# Editing a minibinder against a RusA family endodeoxyribonuclease

The surface this binder covers is a run of helices and loops, mixing charged side chains with nonpolar patches. It belongs to a RusA family crossover junction endodeoxyribonuclease, and the binder is a helical design of 72 residues.

Target sequence: MFQVHGLPTPQGSTRAFVVKGKPIITSTAKGLSAWRRLVADVAQDFAPEQPWEGPVGIDLHFGLPKPKSAPKTRRVWPDKRPDLDKLTRAVLDALTYVVFADDSQVVEIRATKDYGAPGVAVEVHRILDPAISSG

Starting binder: MTRYQLKREHHFARLDAALVREELADHERELRDGRDLSEEDRAELREDIREGRALLREYEAAHREYTRRLAQ

Backbone model:
């Protein structure tokens, strides 16, 4: 398990920021590339010496900054963009050749997004055959 | 550099090139199809496209080099 701090960036964000008279501060491509590299760099410290082979499961918890307009007296969910599946895709790409060799090895995904400190908590675990416990 | 580090860098070069390629296509499409763009907006898009093409060349060259090294 490890934590990456920063604003999670979704895969396939193709919105061009044509800002009226203002330069685009960060291109979408550069932002996603930087986020993937950050995730991979943090993951490297917790990764096995060689990427795992065989089935893996992954647990992801994304923190997103809460909008100022959100209610203060009750919990609200980030039911707006960025899309959870797109956030997940970016992390899976970042973990390839770090924790596992091919994202087709991922047979189980549990992912959530919630308002909180910007970042992602990541856990990758090998899948044990349920029949092993009987033998 | 280990072989897995080489595979990781190859993987990222490929992903980064694909991402820039997609962004370029979006910018080029908006320049062609955008009818409400000011002259300033069009100039910004052309500059973004020029920068994206340069960046794409850089990532594609890196990808070719990593491909060559993996074949050795």
């Amino acid at each position: 398990m490890f934590q990456v701090h920063g604003l999670p960036t979704p895969q396939g964000s193709t919105r061009a920021f044509v800002v009226k008279g203002k330069p685009i501060i960060t291109s979408t491509a550069k932002g996603l590339s930087a986020w993937r590299r950050l995730v991979a760099d943090v993951a490297q410290d917790f990764a096995p010496e060689q990427p795992w082979e065989g089935p893996v499961g992954i647990d992801l918890h994304f923190g997103l900054p809460k909008p100022k307009s959100a209610p203060k007296t009750r919990r609200v969910w980030p039911d707006k963009r960025p899309d959870l599946d797109k956030l997940t895709r970016a992390v899976l790409d970042a973990l390839t050749y770090v924790v596992f060799a091919d994202d087709s090895q991922v047979v189980e995904i549990r992912a959530t997004k919630d308002y909180g400190a910007p970042g992602v908590a990541v856990e990758v675990h090998r899948i044990l055959d349920p029949a092993i416990s009987s033998g | 550099m280990t072989r897995y580090q080489l595979k990781r860098e190859h993987h990222f070069a490929r992903l980064d090139a694909a991402l820039v390629r997609e962004e370029l296509a979006d910018h080029e499409r908006e320049l062609r199809d955008g009818r409400d763009l000011s002259e300033e907006d069009r100039a910004e898009l052309r500059e973004d496209i020029r920068e994206g093409r340069a960046l794409l060349r850089e990532y594609e060259a890196a990808h070719r080099e990593y491909t060559r090294r993996l074949a050795q």

All structures and effects of edits here are computed, not measured. Each mutant is made from and compared with the parent, the best design so far.

## D48I

Binder D48, in helix 2, has no stable target contact. Would dropping D48I mean missing a better binder?

Prediction: No, expected binding is about the same, so the parent stays. Isoleucine only grazes target I24, apparently too lightly to matter.

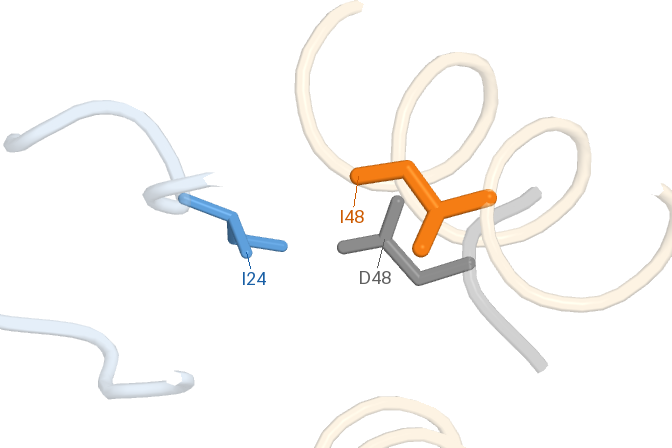
D48I near target I24, with the old side chain gray, the new one orange and target residues blue. The close-ups each come from a single predicted structure, whose polar contacts are dashed; the text counts only contacts that most of the models share.

## H11F

Binder H11, in helix 1, hydrogen-bonds to the target's D93 backbone and rests against its T96 and Y97. Is H11F bad news for binding?

Prediction: No, predicted binding rises, and H11F joins the parent. Phenylalanine loses the hydrogen bond but touches all three residues, suggesting that a nonpolar ring fits well here. Binder F12 also gains contact with target R36.

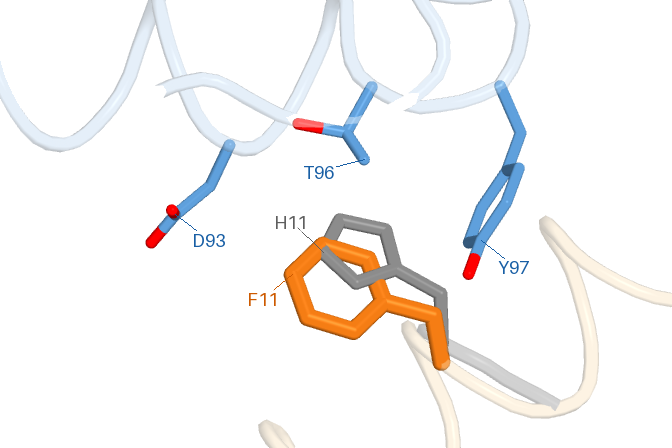
H11F with target D93, T96 and Y97.

## L55Q

Binder L55, in helix 2, leans on target K30. What is the call on L55Q: keep, cut or indifferent?

Prediction: Indifferent; modelled binding is flat, and leucine stays. Glutamine only brushes K30, but binder H27 now meets target I25, perhaps compensating.

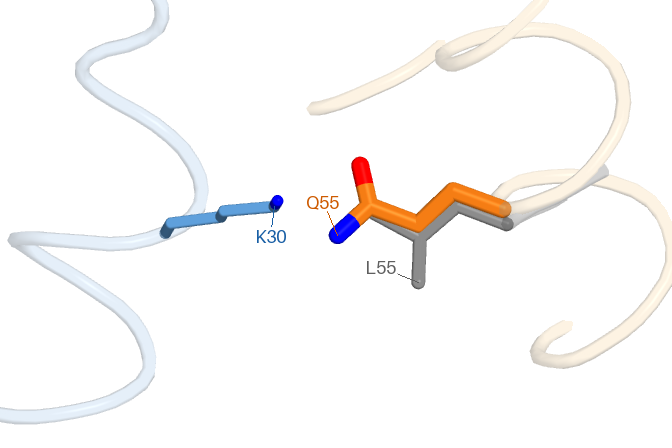
L55Q with target K30.

## D48S

Binder D48 still lacks a steady partner. Does D48S weaken or strengthen the association?

Prediction: It strengthens the modelled association and is carried forward. Serine sits against target P23 and hydrogen-bonds to the target's I25 backbone. The binder shifts, bringing its L19 to target G12 and its E22 and E23 to target S13. A small polar side chain may allow this new seating.

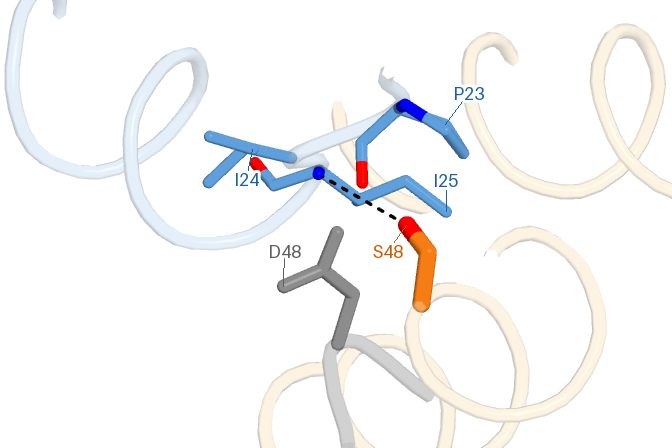
D48S with target P23, I24 and I25.

## F12W

Binder F12, in helix 1, lies against target R36, R37, A40 and A94. How does F12W compare with the parent?

Prediction: It probably matches the parent, which stays. Tryptophan trades the A94 contact for a hydrogen bond to the target's D93 backbone, while binder D16 loses its bond to target S33. Gains and losses may cancel.

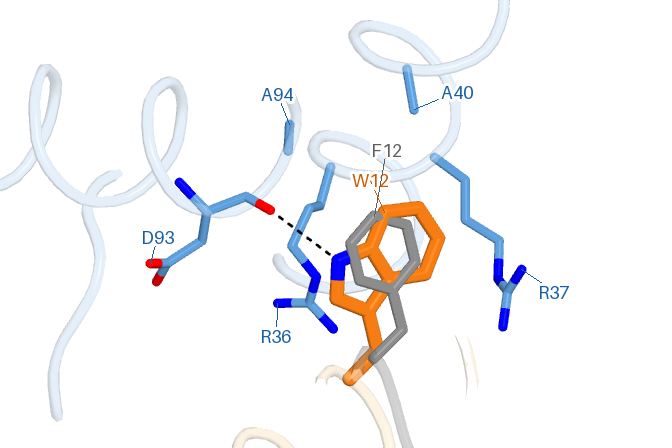
F12W with target R36, R37, A40, D93 and A94.

## L55N

Binder L55 now touches target T26 as well as K30. Would discarding L55N cost us a better binder?

Prediction: No, discard it; predicted binding falls steeply. Asparagine hardly reaches K30, and the binder shifts, losing contacts with target G12 and S13. Since glutamine is tolerated in the earlier parent, leucine's nonpolar bulk may matter chiefly in the seating that comes with S48.

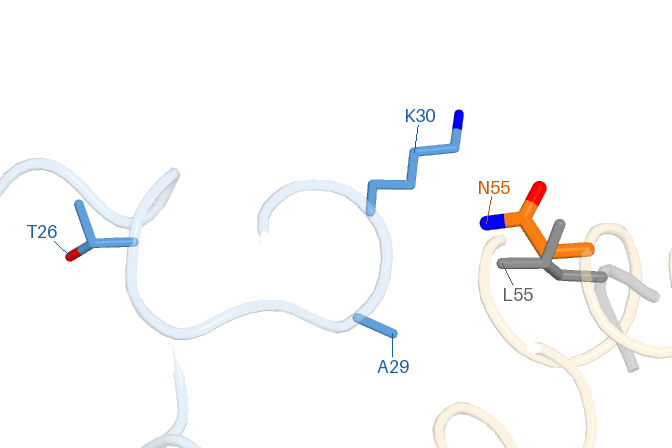
L55N with target T26, A29 and K30.

## L55H

Histidine replaces the same binder leucine beside target T26 and K30. Does L55H spell trouble?

Prediction: Yes, computed binding suffers badly, and leucine stays. Histidine only skims K30, and the same target G12 and S13 contacts disappear. A polar ring seems unable to supply leucine's support.

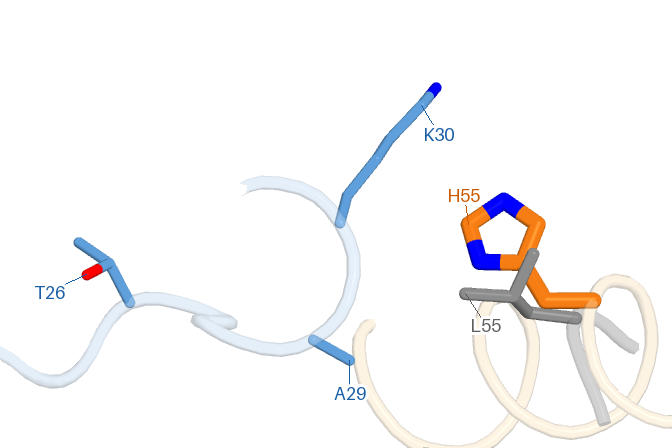
L55H with target T26, A29 and K30.

## E51Y

Binder E51, in helix 2, lightly touches target T26. Keep, cut or indifferent on E51Y?

Prediction: Cut; expected binding is far worse. Tyrosine makes fuller contact with T26, but binder L19 leaves target G12, and binder E23 and D26 lose hydrogen bonds to target S13. The bulky ring may win its local contact at helix 1's expense.

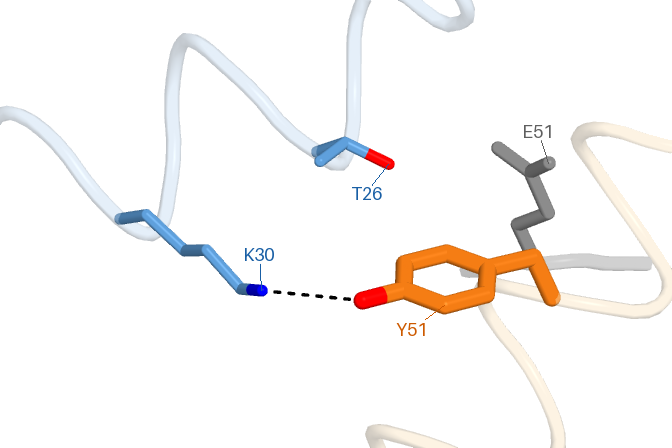
E51Y with target T26 and K30.

## L24Y

Binder L24, in helix 1, nestles against target I25. Does L24Y loosen or tighten the association?

Prediction: It greatly loosens the modelled association and is rejected. Tyrosine finds no lasting partner, and neighbouring binder residues lose contacts with target G12, S13 and I25. The ring is probably too large for leucine's place.

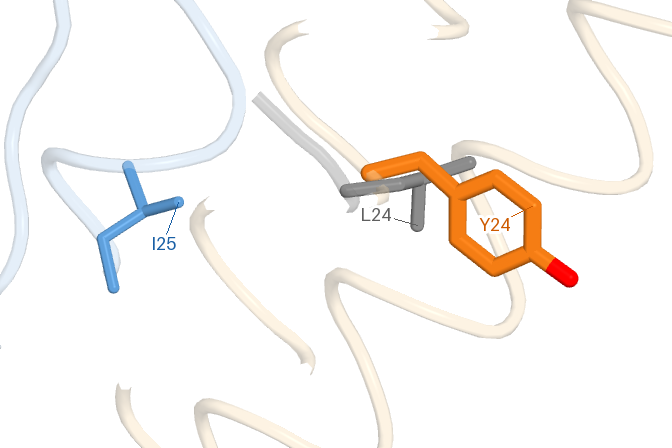
L24Y with target I25.

## S48V

Binder S48 touches target P23 and hydrogen-bonds to the target's I25 backbone. How does S48V measure up?

Prediction: It probably underperforms the parent, so serine stays. Valine holds no steady contact, and the binder shifts. Like isoleucine and aspartate, it lacks a hydroxyl, which suggests that serine's hydrogen bond matters.

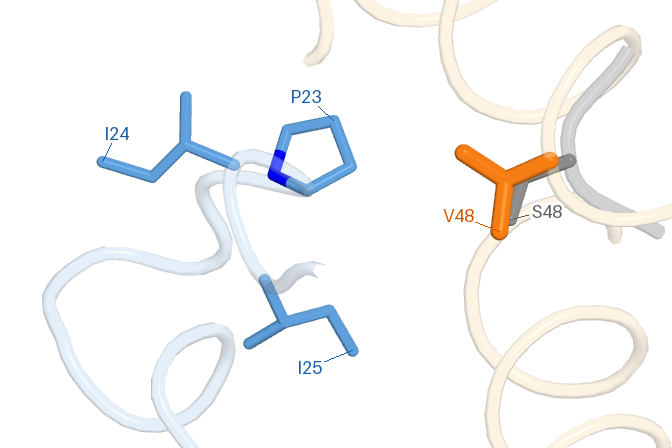
S48V with target P23, I24 and I25.

## D41E

Binder D41, in helix 2, makes no consistent target contact. Would skipping D41E mean overlooking a better binder?

Prediction: No, predicted binding is similar, and the parent stays. The longer glutamate reaches target V18, and binder E30 meets target F17, but extra contacts bring no evident benefit.

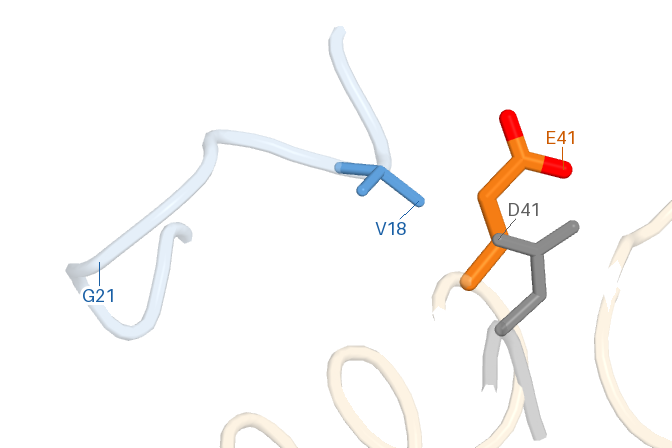
D41E with target V18 and G21.

## E9D

Binder E9, in helix 1, forms a salt bridge with target R37. Is E9D bad news?

Prediction: No, it is neutral for computed binding, and glutamate stays. Aspartate preserves the bridge, so either length of acid appears to serve.

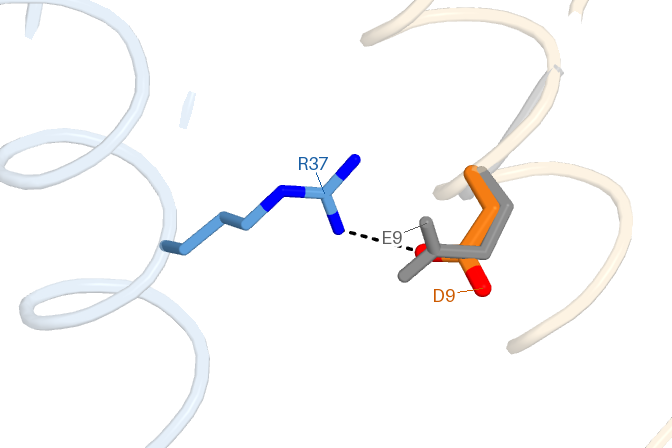
E9D with target R37.

## E23M

Binder E23, in helix 1, hydrogen-bonds to target S13 and lies against it and target I25. Is E23M one to keep, cut or shrug at?

Prediction: Keep; modelled binding improves, and this becomes the parent. Methionine gives up the hydrogen bond but retains both neighbours and adds target T28 and A29. Binder E22 now bonds to S13, while binder D26 switches from S13 to the target's A16 backbone. A flexible, uncharged chain probably fills this partly nonpolar space better.

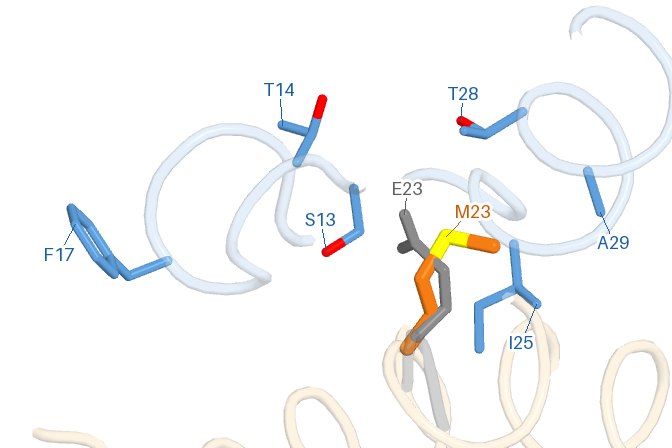
E23M with target S13, T14, F17, I25, T28 and A29.

## E51K

Binder E51 now grazes target P23 and T26. Does E51K weaken or strengthen the association?

Prediction: Neither is expected, so the parent stays. Lysine just brushes T26. Tolerance of a reversed charge suggests that tyrosine's problem here is its shape.

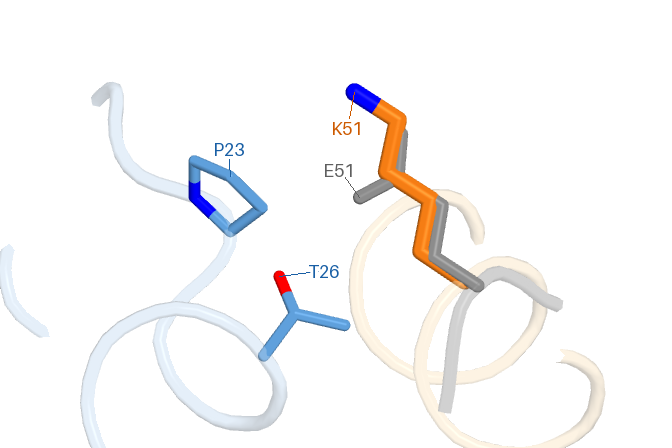
E51K with target P23 and T26.

## E30K

Binder E30, in helix 1, rests on target A16. How does E30K fare against the parent?

Prediction: It probably comes out level and is not adopted. Lysine makes glancing contact with target F17, and binder D26 loses its hold on target R15 and A16. The contacts do not explain why this costs so little.

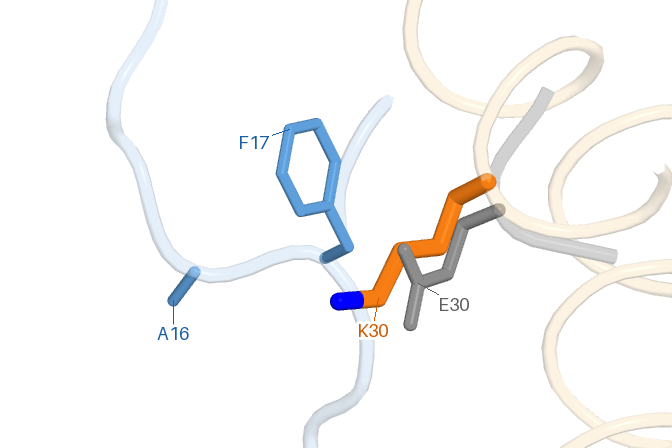
E30K with target A16 and F17.

## F11R

Binder F11 covers target D93, T96 and Y97. Would leaving out F11R mean missing a better binder?

Prediction: No, expected binding is about equal, and phenylalanine stays. Arginine keeps those contacts, adding salt bridges to target D93 and D103 and a hydrogen bond to the D93 backbone. Repulsion from nearby target R89 may offset these gains.

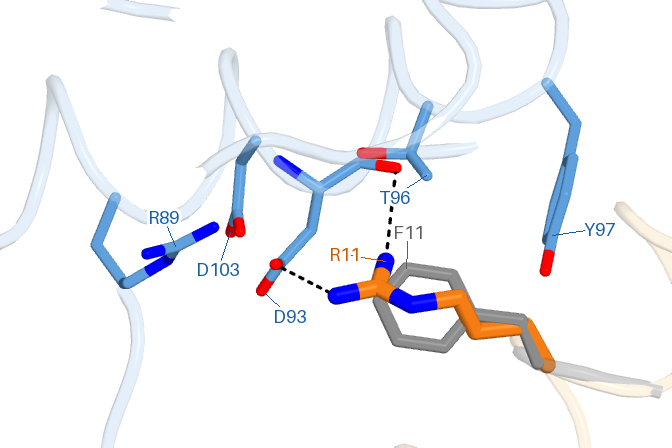
F11R with target R89, D93, T96, Y97 and D103.

## H11F+D48S+E23M

The best design carries H11F+D48S+E23M. It is predicted to bind far better than the start, with a confidently modelled interface.

Final binder: MTRYQLKREHFFARLDAALVREMLADHERELRDGRDLSEEDRAELRESIREGRALLREYEAAHREYTRRLAQ

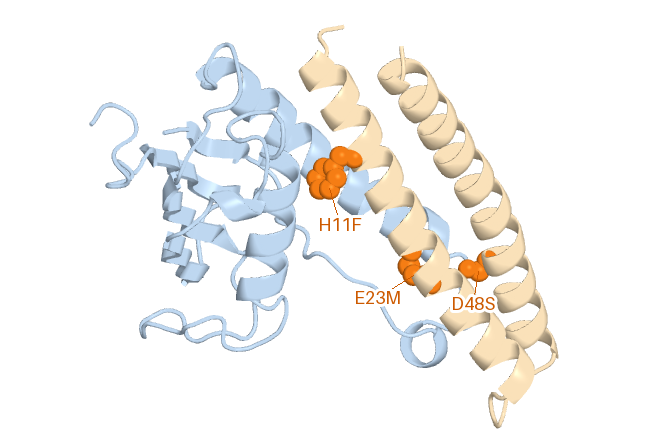
The final complex, with the target pale blue, the binder pale orange and the H11F+D48S+E23M side chains as orange spheres.

## What this target wants

Early in binder helix 1, the predictions favor large side chains: phenylalanine or arginine at 11 against target D93, T96 and Y97, and an aromatic at 12. Acids at binder 9 and 16 pair with target R37 and R36, although their charge is never tested.

Farther along, they favor methionine at binder 23 and leucine at 24 around target I25, with binder L19 and E22 meeting the target's G12 and S13. On helix 2, they favor serine at 48, bonded to the target backbone (at I24 in the final model), together with leucine at 55 against target T26 and K30.

Binder 30 and 51 tolerate charge reversal. The predictions argue against tyrosine at 24 or 51, valine at 48, and asparagine or histidine at 55. Each of these mutants loses contacts with the target loop around S13, so judge an edit by its effects across the whole interface.